Notebook: reshaping an antibody Fv against a monooxygenase

Target, antibiotic biosynthesis monooxygenase from Pseudomonadota: MIIVAGYLTVDPGQLTTFERAIAEVVDTVRKEDGCLHYSVLAEDRERGRINVTEVWRDQAAVDTHLAQPWIKDLFARVLPLIKSTDAPIYEVVGVRERHG

Starting binder, an antibody Fv with a heavy chain (HC) and a light chain (LC), each numbered sequentially: VH: QVQLQESGPGLVKPSETLSLTCTVSGGSDPYDVDAWGWIRQPPGKGLEWIGSILYSGATNYNPSLKSRVTISVDTSKNQFSLKMNSMTAADTAVYYCARLLFNLRLFLERGPVSPFDYWGQGTLVTVSS VL: QSALTQPPSVSGAPGQRVAISCTGSSANIGVRKYIHWYQQLPRTAPKLLIYGNDLRASGVPDRFSGSQSGTSASLVITGLQPEDEADYFCQSSGGFGAPAVFGTGTKVTVL

Predicted starting complex, target first:
């Protein structure tokens, strides 16, 4: 299990443009085999801070995601907007069920 | 491997517009997002980034040059270009085109690690009366 | 905009180790910022040596290595050879949307 969790920063004036690009693909990403969670949402609009949380079954699911035909066009639209990233990749050693 | 070659005039008069073209050839990795840049070097001095462009046409420019610079891409010809207005003697330099590495796997593993991994040979542009 | 400072020159005898520093601010060097290194032989275009702080470009000998700590980065050449005499530039990047900033350059002389 692979988790990508952290933040992106965009220029605040570009945030709506970034959100539109993500909105066009989010449902497609969530239906991909091995996508367990996918959330890319603004946390602080004044600072352009975006929360990123992705959970993938395994590395093969991630590689298949990056190989999708539309992924290059998505990145071409969002890369110019991104000023910095801080979203590490975590390899999960175990999962504990939450009681409640 | 990727190859880049600059073309354009080597002499420009003061106040005129510089126009350079870079022709790109060779294959790329399936996870590469095609991107390129222009960098210049005055004789005996350091490197200065002018601007970069994605295959989509999206640009980013050096703030100190932005008012006089336009970079464009023609993907049907595998070319991108530089136009720089209002040239002065201070703009005399070797002008390089280069490929800006953007690989989706590298981006996931390391983030936006974006060096210029392939360079043209450079073309000297002299601004003189 | 921040500058990246390098020593103007360093020198060493063949077989020796030389190190080139690249110093900046947290805007240019640090967490989630990357330093790349270029070699420029006389009258030639720059060539990528090291990228992402410590990754070696294809075909670059393992006697070239890079590291980053705090607001400083370093290029190390071990087993210095006459063909290593060149100018060396660092460069920072934080993505397409951030400016590319080059260092002031270091001339390496092989004695």
């Amino acid at each position: 299990m692979i988790i990508v969790a952290g933040y992106l920063t965009v220029d605040p004036g570009q945030l709506t443009t970034f959100e539109r690009a993500i909105a066009e693909v989010v449902d497609t990403v969530r239906k991909e085999d091995g996508c367990l969670h996918y959330s890319v949402l603004a946390e602080d609009r004044e600072r352009g801070r975006i929360n990123v949380t992705e959970v993938w079954r395994d590395q093969a699911a991630v590689d298949t995601h990056l190989a999708q035909p539309w992924i290059k066009d998505l990145f071409a639209r969002v890369l110019p907007l991104i000023k910095s990233t801080d979203a590490p990749i975590y390899e999960v050693v175990g999962v504990r069920e939450r009681h409640g | 491997q990727v190859q880049l070659q600059e073309s354009g005039p080597g002499l420009v008069k003061p106040s005129e517009t510089l126009s350079l073209t870079c022709t790109v050839s060779g294959g790329s990795d399936p996870y590469d997002v095609d991107a390129w840049g222009w960098i210049r070097q005055p004789p005996g001095k350091g490197l200065e980034w002018i601007g970069s462009i994605l295959y989509s046409g999206a640009t980013n420019y050096n703030p100190s040059l932005k008012s006089r610079v336009t970079i464009s891409v023609d993907t049907s010809k595998n070319q991108f270009s530089l136009k720089m207005n209002s040239m002065t003697a201070a703009d005399t330099a070797v002008y390089y085109c280069a490929r800006l590495l953007f690989n989706l796997r590298l981006f996931l593993e390391r983030g936006p690690v974006s060096p210029f991994d392939y360079w043209g040979q450079g073309t000297l542009v002299t601004v003189s009366s | 905009q921040s500058a990246l400072t390098q020593p103007p020159s360093v020198s060493g005898a063949p077989g020796q180790r030389v190190a080139i520093s690249c110093t900046g601010s947290s805007a240019n060097i640090g967490v989630r910022k990357y330093i790349h290194w270029y070699q420029q032989l006389p009258r030639t275009a720059p060539k990528l040596l090291i990228y992402g702080n410590d990754l070696r470009a294809s075909g670059v000998p393992d006697r070239f290595s890079g590291s980053q700590s705090g607001t400083s980065a370093s290029l190390v050449i071990t087993g210095l050879q006459p063909e290593d005499e060149a100018d060396y530039f660092c460069q920072s990047s934080g993505g397409f949307g951030a400016p590319a900033v080059f260092g002031t350059g270091t001339k390496v002389t092989v004695l």

Every structure and every change in binding described here was computed by a model; none of it was measured.

Round 1 tested LC F96L, in CDR-L3. In the starting design, LC Phe96 packed against target Pro80. The substitution ranked far lower than the start, which stayed the current lead. The model could not settle on a trustworthy arrangement, so there were no new contacts to read. Leucine is smaller and has no aromatic ring, and that loss against the proline may be the reason.

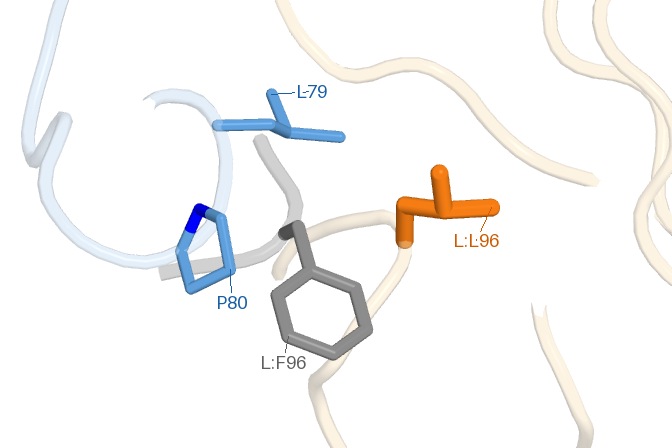
Close-up of LC F96L with target Leu79 and Pro80; the old side chain is gray, the new one orange and the target's residues blue. In every panel, a dashed line is a polar contact in that particular model; the text follows the consensus of the predictions, so the two can differ.

Round 2 turned to CDR-H3 with HC G111T. The glycine made only marginal contact with target Thr85. The modelled interaction got weaker, and the lead was unchanged. HC Thr111 did pack on Thr85, and CDR-L3 gained backbone hydrogen bonds to target Ile82 and Lys83. Elsewhere, HC Tyr55 lost a hydrogen bond to target Asp73 and HC Leu104 lost its contact with Ile71. With gains and losses mixed, the contacts do not settle the cause.

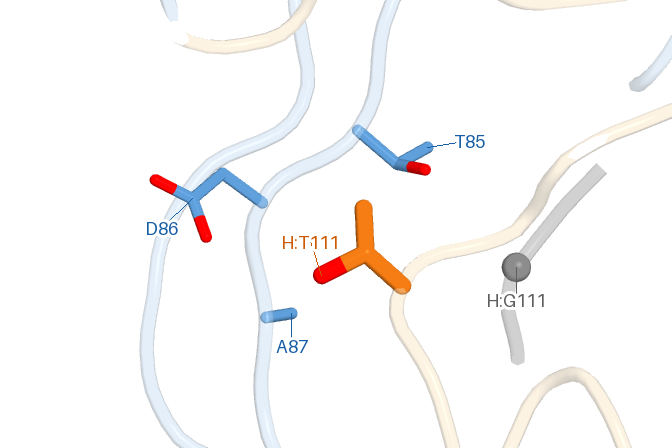
Close-up of HC G111T with target Thr85, Asp86 and Ala87.

Round 3 combined HC Y31N + G111S. HC Tyr31, in CDR-H1, packed on target Leu66 and Ala67, both in a helix; HC Gly111 only grazed Thr85. Binding was predicted to diminish sharply, and the pair was dropped. HC Asn31 was left with a faint contact to target Lys72, while HC Ser111 hydrogen-bonded to Thr85. Asparagine is smaller and more polar than tyrosine, a likely poor match for Leu66 and Ala67, but the pair does not show how much each change cost.

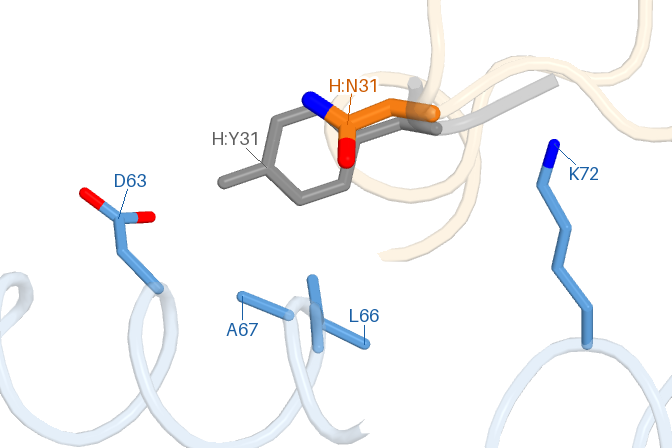
Close-up of HC Y31N with target Asp63, Leu66, Ala67 and Lys72.

In round 4 the substitutions were HC Y31I + L54V. Tyr31 still packed on target Leu66 and Ala67, and HC Leu54, in CDR-H2, on target Ala76 and Pro80. This design also ranked far lower, leaving the lead as it was. HC Ile31 held no steady contact with the target, and HC Val54 kept Pro80 but not Ala76. Both new side chains are nonpolar but smaller, so lost reach is a plausible explanation; the two effects cannot be separated.

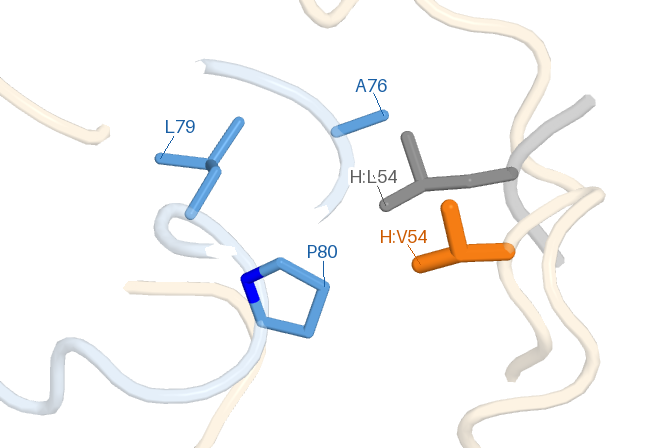
Close-up of HC L54V with target Ala76, Leu79 and Pro80.

Round 5 returned to HC Gly111, this time alone, with G111R. The glycine's only link to the target was its slight touch on Thr85. A large predicted loss of binding followed, and the substitution was not kept. HC Arg111 found no steady partner on the target. A long, charged side chain may simply be too much for a position that held none.

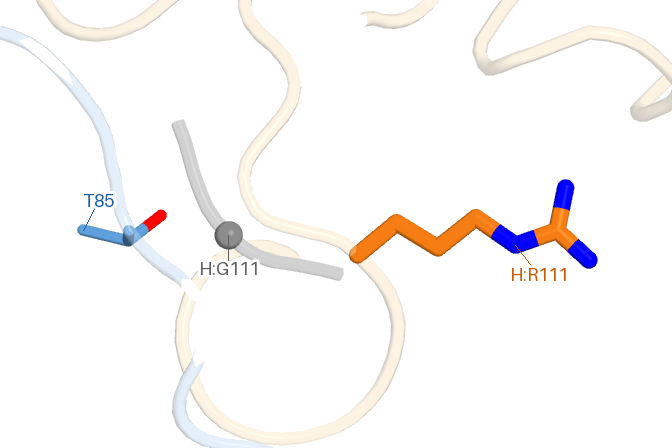
Close-up of HC G111R with target Thr85.

Round 6 changed two CDR-L3 glycines together, LC G95S + G97N. LC Gly95 had no steady target contact, and LC Gly97 only brushed Leu79 and Pro80. The pair was predicted to boost binding and became the current lead. LC Ser95 packed on target Lys83, while the side chain of LC Asn97 hydrogen-bonded to the backbone of Pro80 and packed on that residue. Small polar side chains probably supplied contacts that glycine, having none, could not. The credit belongs to the pair.

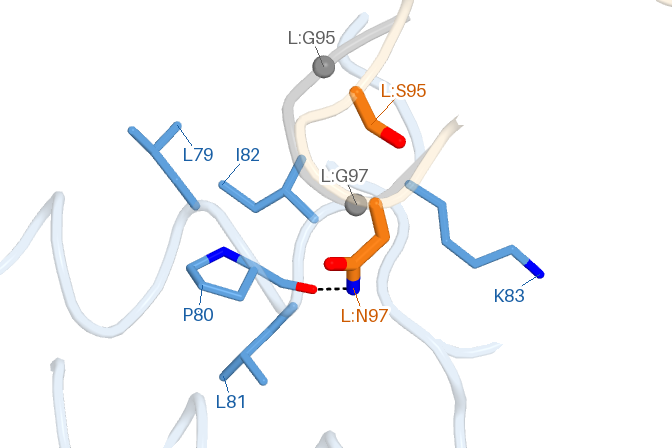
Close-up of LC G95S + G97N with target Leu79, Pro80, Leu81, Ile82 and Lys83.

Round 7 paired HC Y31A + F107W on the new lead. There, HC Tyr31 packed on target Asp63, Leu66 and Ala67, and its side chain hydrogen-bonded to the backbone of Asp63. HC Phe107, in CDR-H3, packed on Phe75, Leu79 and Thr85. The design ranked lower, and the lead held. HC Trp107 kept all its partners and added Ile82, whereas HC Ala31 was reduced to faint touches on Leu66 and Lys72. The lost tyrosine contacts are the likelier cause, though the pair leaves this open.

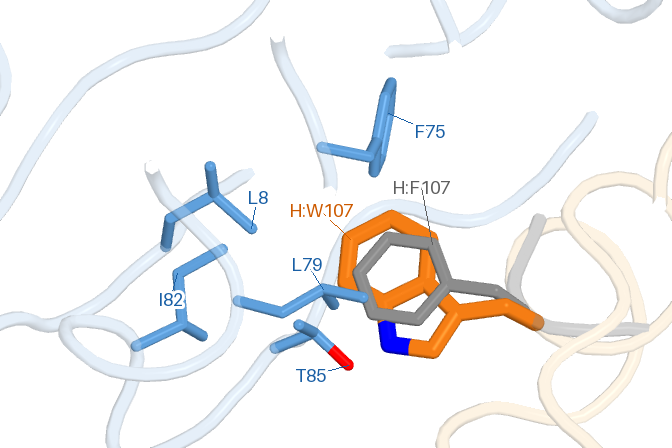
Close-up of HC F107W with target Leu8, Phe75, Leu79, Ile82 and Thr85.

Round 8 was HC V33A, in CDR-H1. HC Val33 made only light contact with target Lys72, Phe75 and Ala76. Even so, the modelled interaction became far weaker, and valine was retained. The whole binder shifted on the target: HC Ala33 had no steady contact, HC Pro30 lost its backbone hydrogen bond to Lys72, and HC Tyr31 lost its packing on Asp63 and Ala67. Valine's extra nonpolar bulk may help hold this arrangement, but its own few contacts do not explain so large a drop.

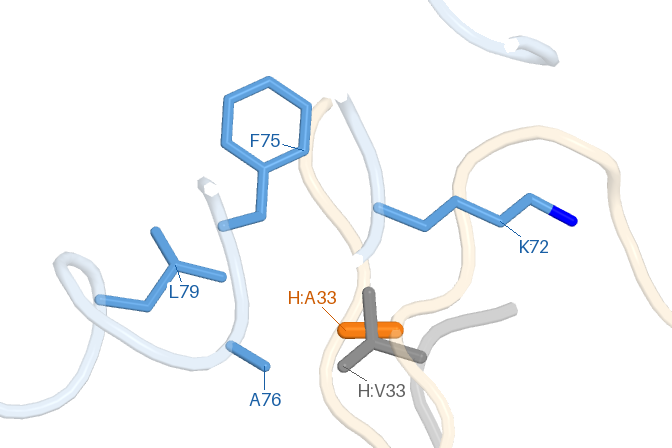
Close-up of HC V33A with target Lys72, Phe75, Ala76 and Leu79.

Round 9 made the CDR-H3 substitution HC L108F. HC Leu108 packed on target Val4 and Ile89, both in strands. Phenylalanine ranked higher, and the design carrying it became the current lead. HC Phe108 kept both partners and added Val62 and Leu66 from a helix. A larger, aromatic side chain probably covers more of this nonpolar patch.

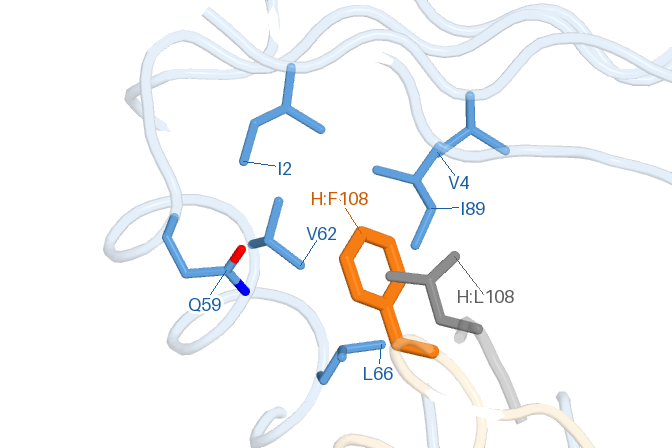
Close-up of HC L108F with target Ile2, Val4, Gln59, Val62, Leu66 and Ile89.

Round 10 went back to CDR-L3 with LC N97R. The asparagine packed on target Pro80, and its side chain hydrogen-bonded to the backbone of Pro80 and Ile82. Predicted binding was essentially level with the lead, so asparagine stayed. LC Arg97 still packed on Pro80 and formed a salt bridge with target Asp11, while LC Arg32 lost its packing on Thr85. The new pairing of opposite charges may have offset the lost hydrogen bonds.

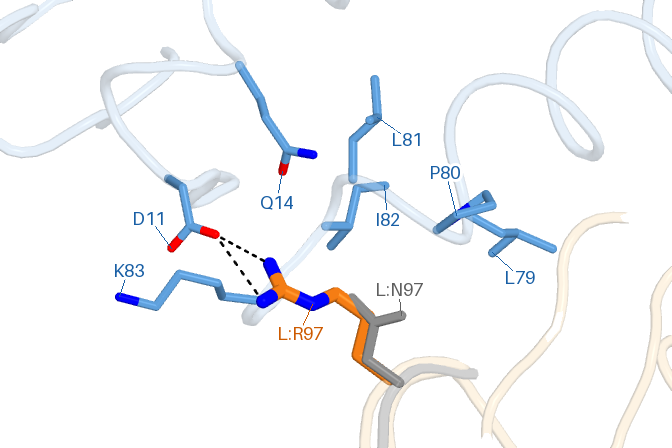
Close-up of LC N97R with target Asp11, Gln14, Leu79, Pro80, Leu81, Ile82 and Lys83.

Round 11 tested HC P112F, late in CDR-H3. In the current lead, HC Pro112 had no steady contact with the target. The substitution was predicted to boost binding and was carried forward in a new lead. HC Phe112 packed on target Leu79, Ile82 and Thr85, though HC Arg105 lost its packing on Asp63. The likely gain is a large nonpolar side chain meeting a largely nonpolar surface.

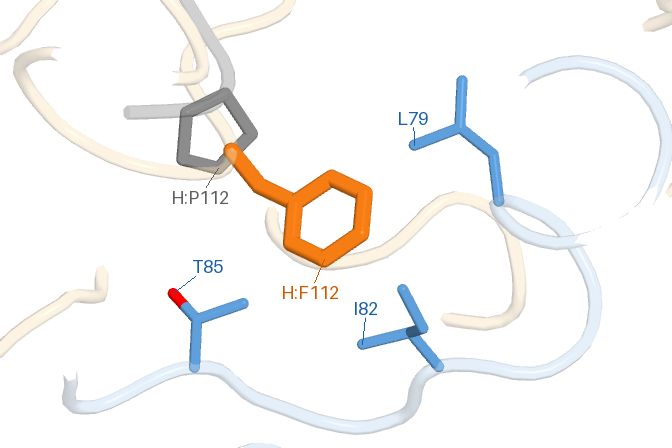
Close-up of HC P112F with target Leu79, Ile82 and Thr85.

Round 12 stayed at that position with HC F112I. The phenylalanine packed on target Leu79, Ile82 and Thr85. Isoleucine matched the lead without passing it, so Phe112 was kept. HC Ile112 held Leu79 and Ile82 but let go of Thr85. This suggests that nonpolar bulk matters here more than an aromatic ring.

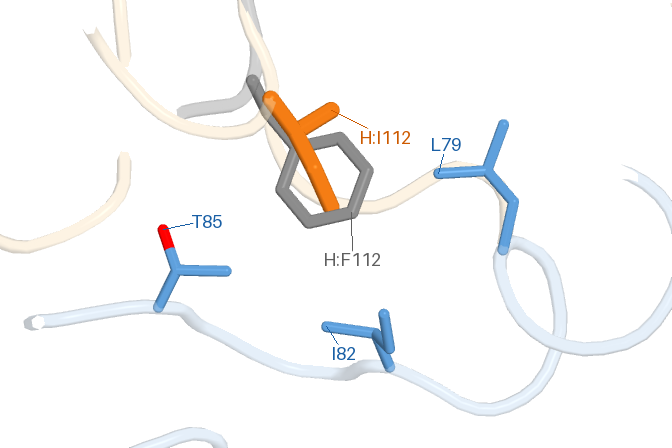
Close-up of HC F112I with target Leu79, Ile82 and Thr85.

Round 13 gave HC Tyr31 a test of its own with Y31R. The tyrosine packed on target Leu66 and Ala67 and hydrogen-bonded through its side chain to the backbone of Asp63. Arginine ranked lower, and the lead did not change. HC Arg31 only skimmed Leu66 and made no steady contact with Asp63, despite the opposite charges. A charged side chain is probably a poor substitute for an aromatic one beside Leu66 and Ala67.

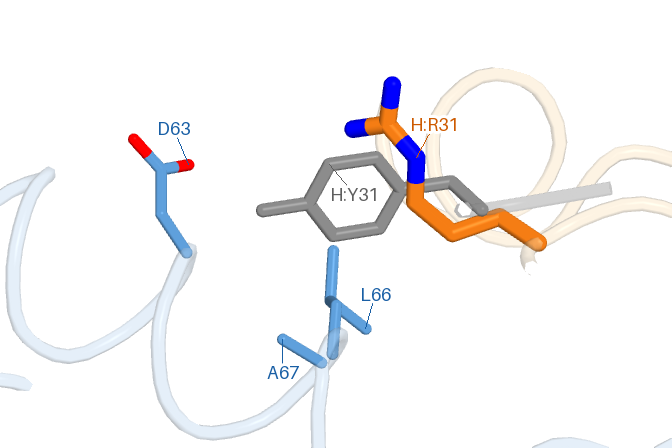
Close-up of HC Y31R with target Asp63, Leu66 and Ala67.

Round 14 returned both CDR-L3 positions to glycine, LC S95G + N97G. LC Ser95 packed on target Lys83, and the side chain of LC Asn97 hydrogen-bonded to the backbone of Pro80. The modelled interaction weakened, and serine and asparagine stayed. LC Gly95 formed a backbone hydrogen bond with Lys83, but LC Gly97 had only glancing contacts. Losing both polar side chains is the likely cause; their separate shares remain unknown.

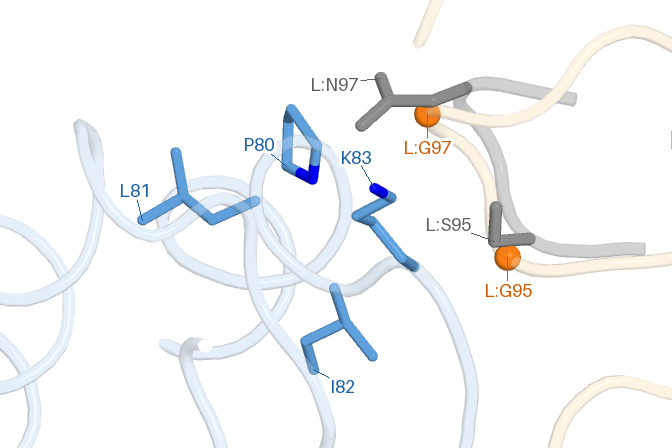
Close-up of LC S95G + N97G with target Pro80, Leu81, Ile82 and Lys83.

Round 15 joined HC Y31F + F102P. Tyr31 had its packing on target Leu66 and Ala67 and its hydrogen bond to Asp63's backbone; HC Phe102, in CDR-H3, packed on Leu79. The pair ranked far lower, and neither change was adopted. HC Phe31 kept the packing but, lacking a hydroxyl, lost the hydrogen bond. HC Pro102 still touched Leu79, yet nearby HC Leu104 lost Leu66 and Ile71. Proline's rigidity may have disturbed the loop, but the drop cannot be assigned to either substitution.

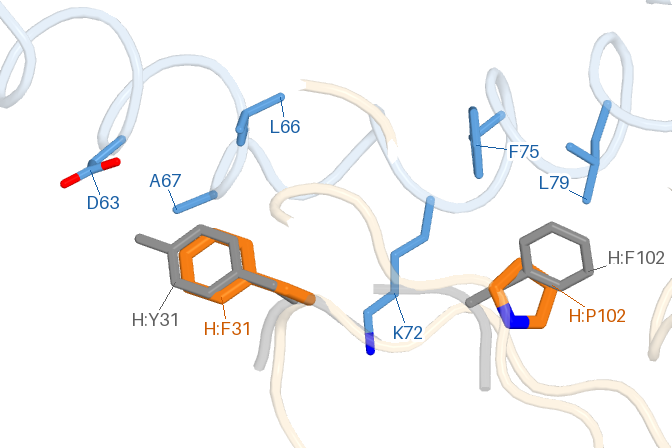
Close-up of HC Y31F + F102P with target Asp63, Leu66, Ala67, Lys72, Phe75 and Leu79.

Round 16 tried HC R105K, also in CDR-H3. HC Arg105 formed a salt bridge with target Asp63. Predicted binding was practically unchanged, and arginine stayed in the lead. HC Lys105 made the same salt bridge, which fits a position where positive charge matters more than the exact side chain.

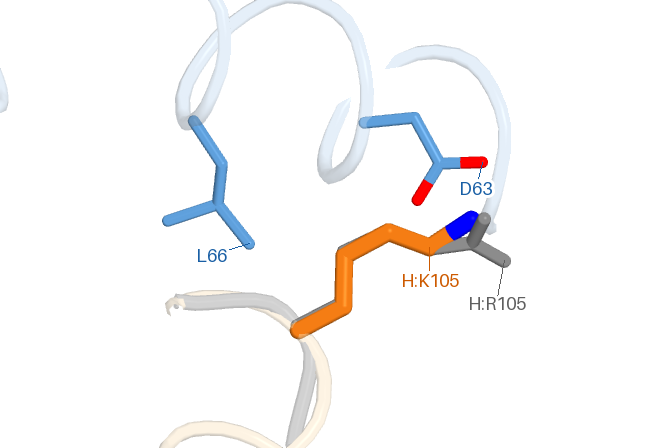
Close-up of HC R105K with target Asp63 and Leu66.

Round 17 tested LC N97S. The asparagine's side chain hydrogen-bonded to the backbone of target Pro80. Serine ranked level with the lead, and asparagine was kept. LC Ser97 made only slight contact with Pro80 and Ile82. That hydrogen bond therefore seems to add little by itself.

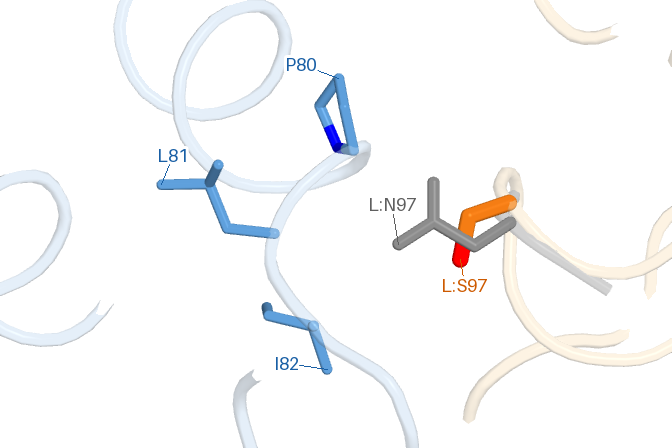
Close-up of LC N97S with target Pro80, Leu81 and Ile82.

The overall best was the lead set in round 11, carrying LC G95S + G97N and HC L108F + P112F. It ranked far higher than the starting design, with a confidently predicted interface.

Final binder, HC and LC: VH: QVQLQESGPGLVKPSETLSLTCTVSGGSDPYDVDAWGWIRQPPGKGLEWIGSILYSGATNYNPSLKSRVTISVDTSKNQFSLKMNSMTAADTAVYYCARLLFNLRLFFERGFVSPFDYWGQGTLVTVSS VL: QSALTQPPSVSGAPGQRVAISCTGSSANIGVRKYIHWYQQLPRTAPKLLIYGNDLRASGVPDRFSGSQSGTSASLVITGLQPEDEADYFCQSSGSFNAPAVFGTGTKVTVL

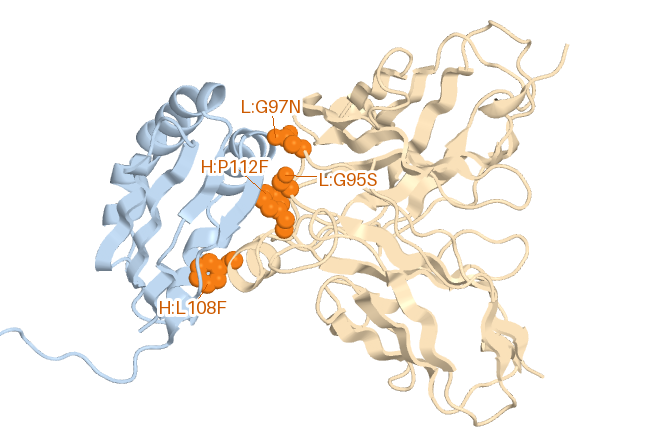
The whole final complex, with the target pale blue, the binder pale orange and the side chains that differ from the start as orange spheres.

Taken together, the predictions favor a binder that covers this target's nonpolar surface with large side chains and adds polar or charged contacts at its edges. At HC 108, phenylalanine was favored over leucine beside Val4, Val62, Leu66 and Ile89. At HC 112, phenylalanine and isoleucine did equally well against Leu79 and Ile82, so bulk appears to be what counts. LC 96 favored phenylalanine over leucine at Pro80.

HC 31 favored tyrosine, which combines packing on Leu66 and Ala67 with a hydrogen bond to Asp63. Arginine alone was worse there; asparagine, isoleucine, alanine and phenylalanine also fell short, but each came with a second change. HC 33 favored valine over alanine, for reasons its contacts only partly show. HC 105 calls for a positive charge facing Asp63, and arginine or lysine served.

In CDR-L3, serine at LC 95 with asparagine at LC 97 was favored over two glycines. Asparagine, serine and arginine were interchangeable at 97, while 95 was never tested alone. HC 111 is best left as glycine: threonine and arginine each lowered the ranking, and serine did no better in a pair. HC Tyr55, HC Leu104 and LC Arg32 also contact the target in the final model, but they were never varied, so their importance remains untested.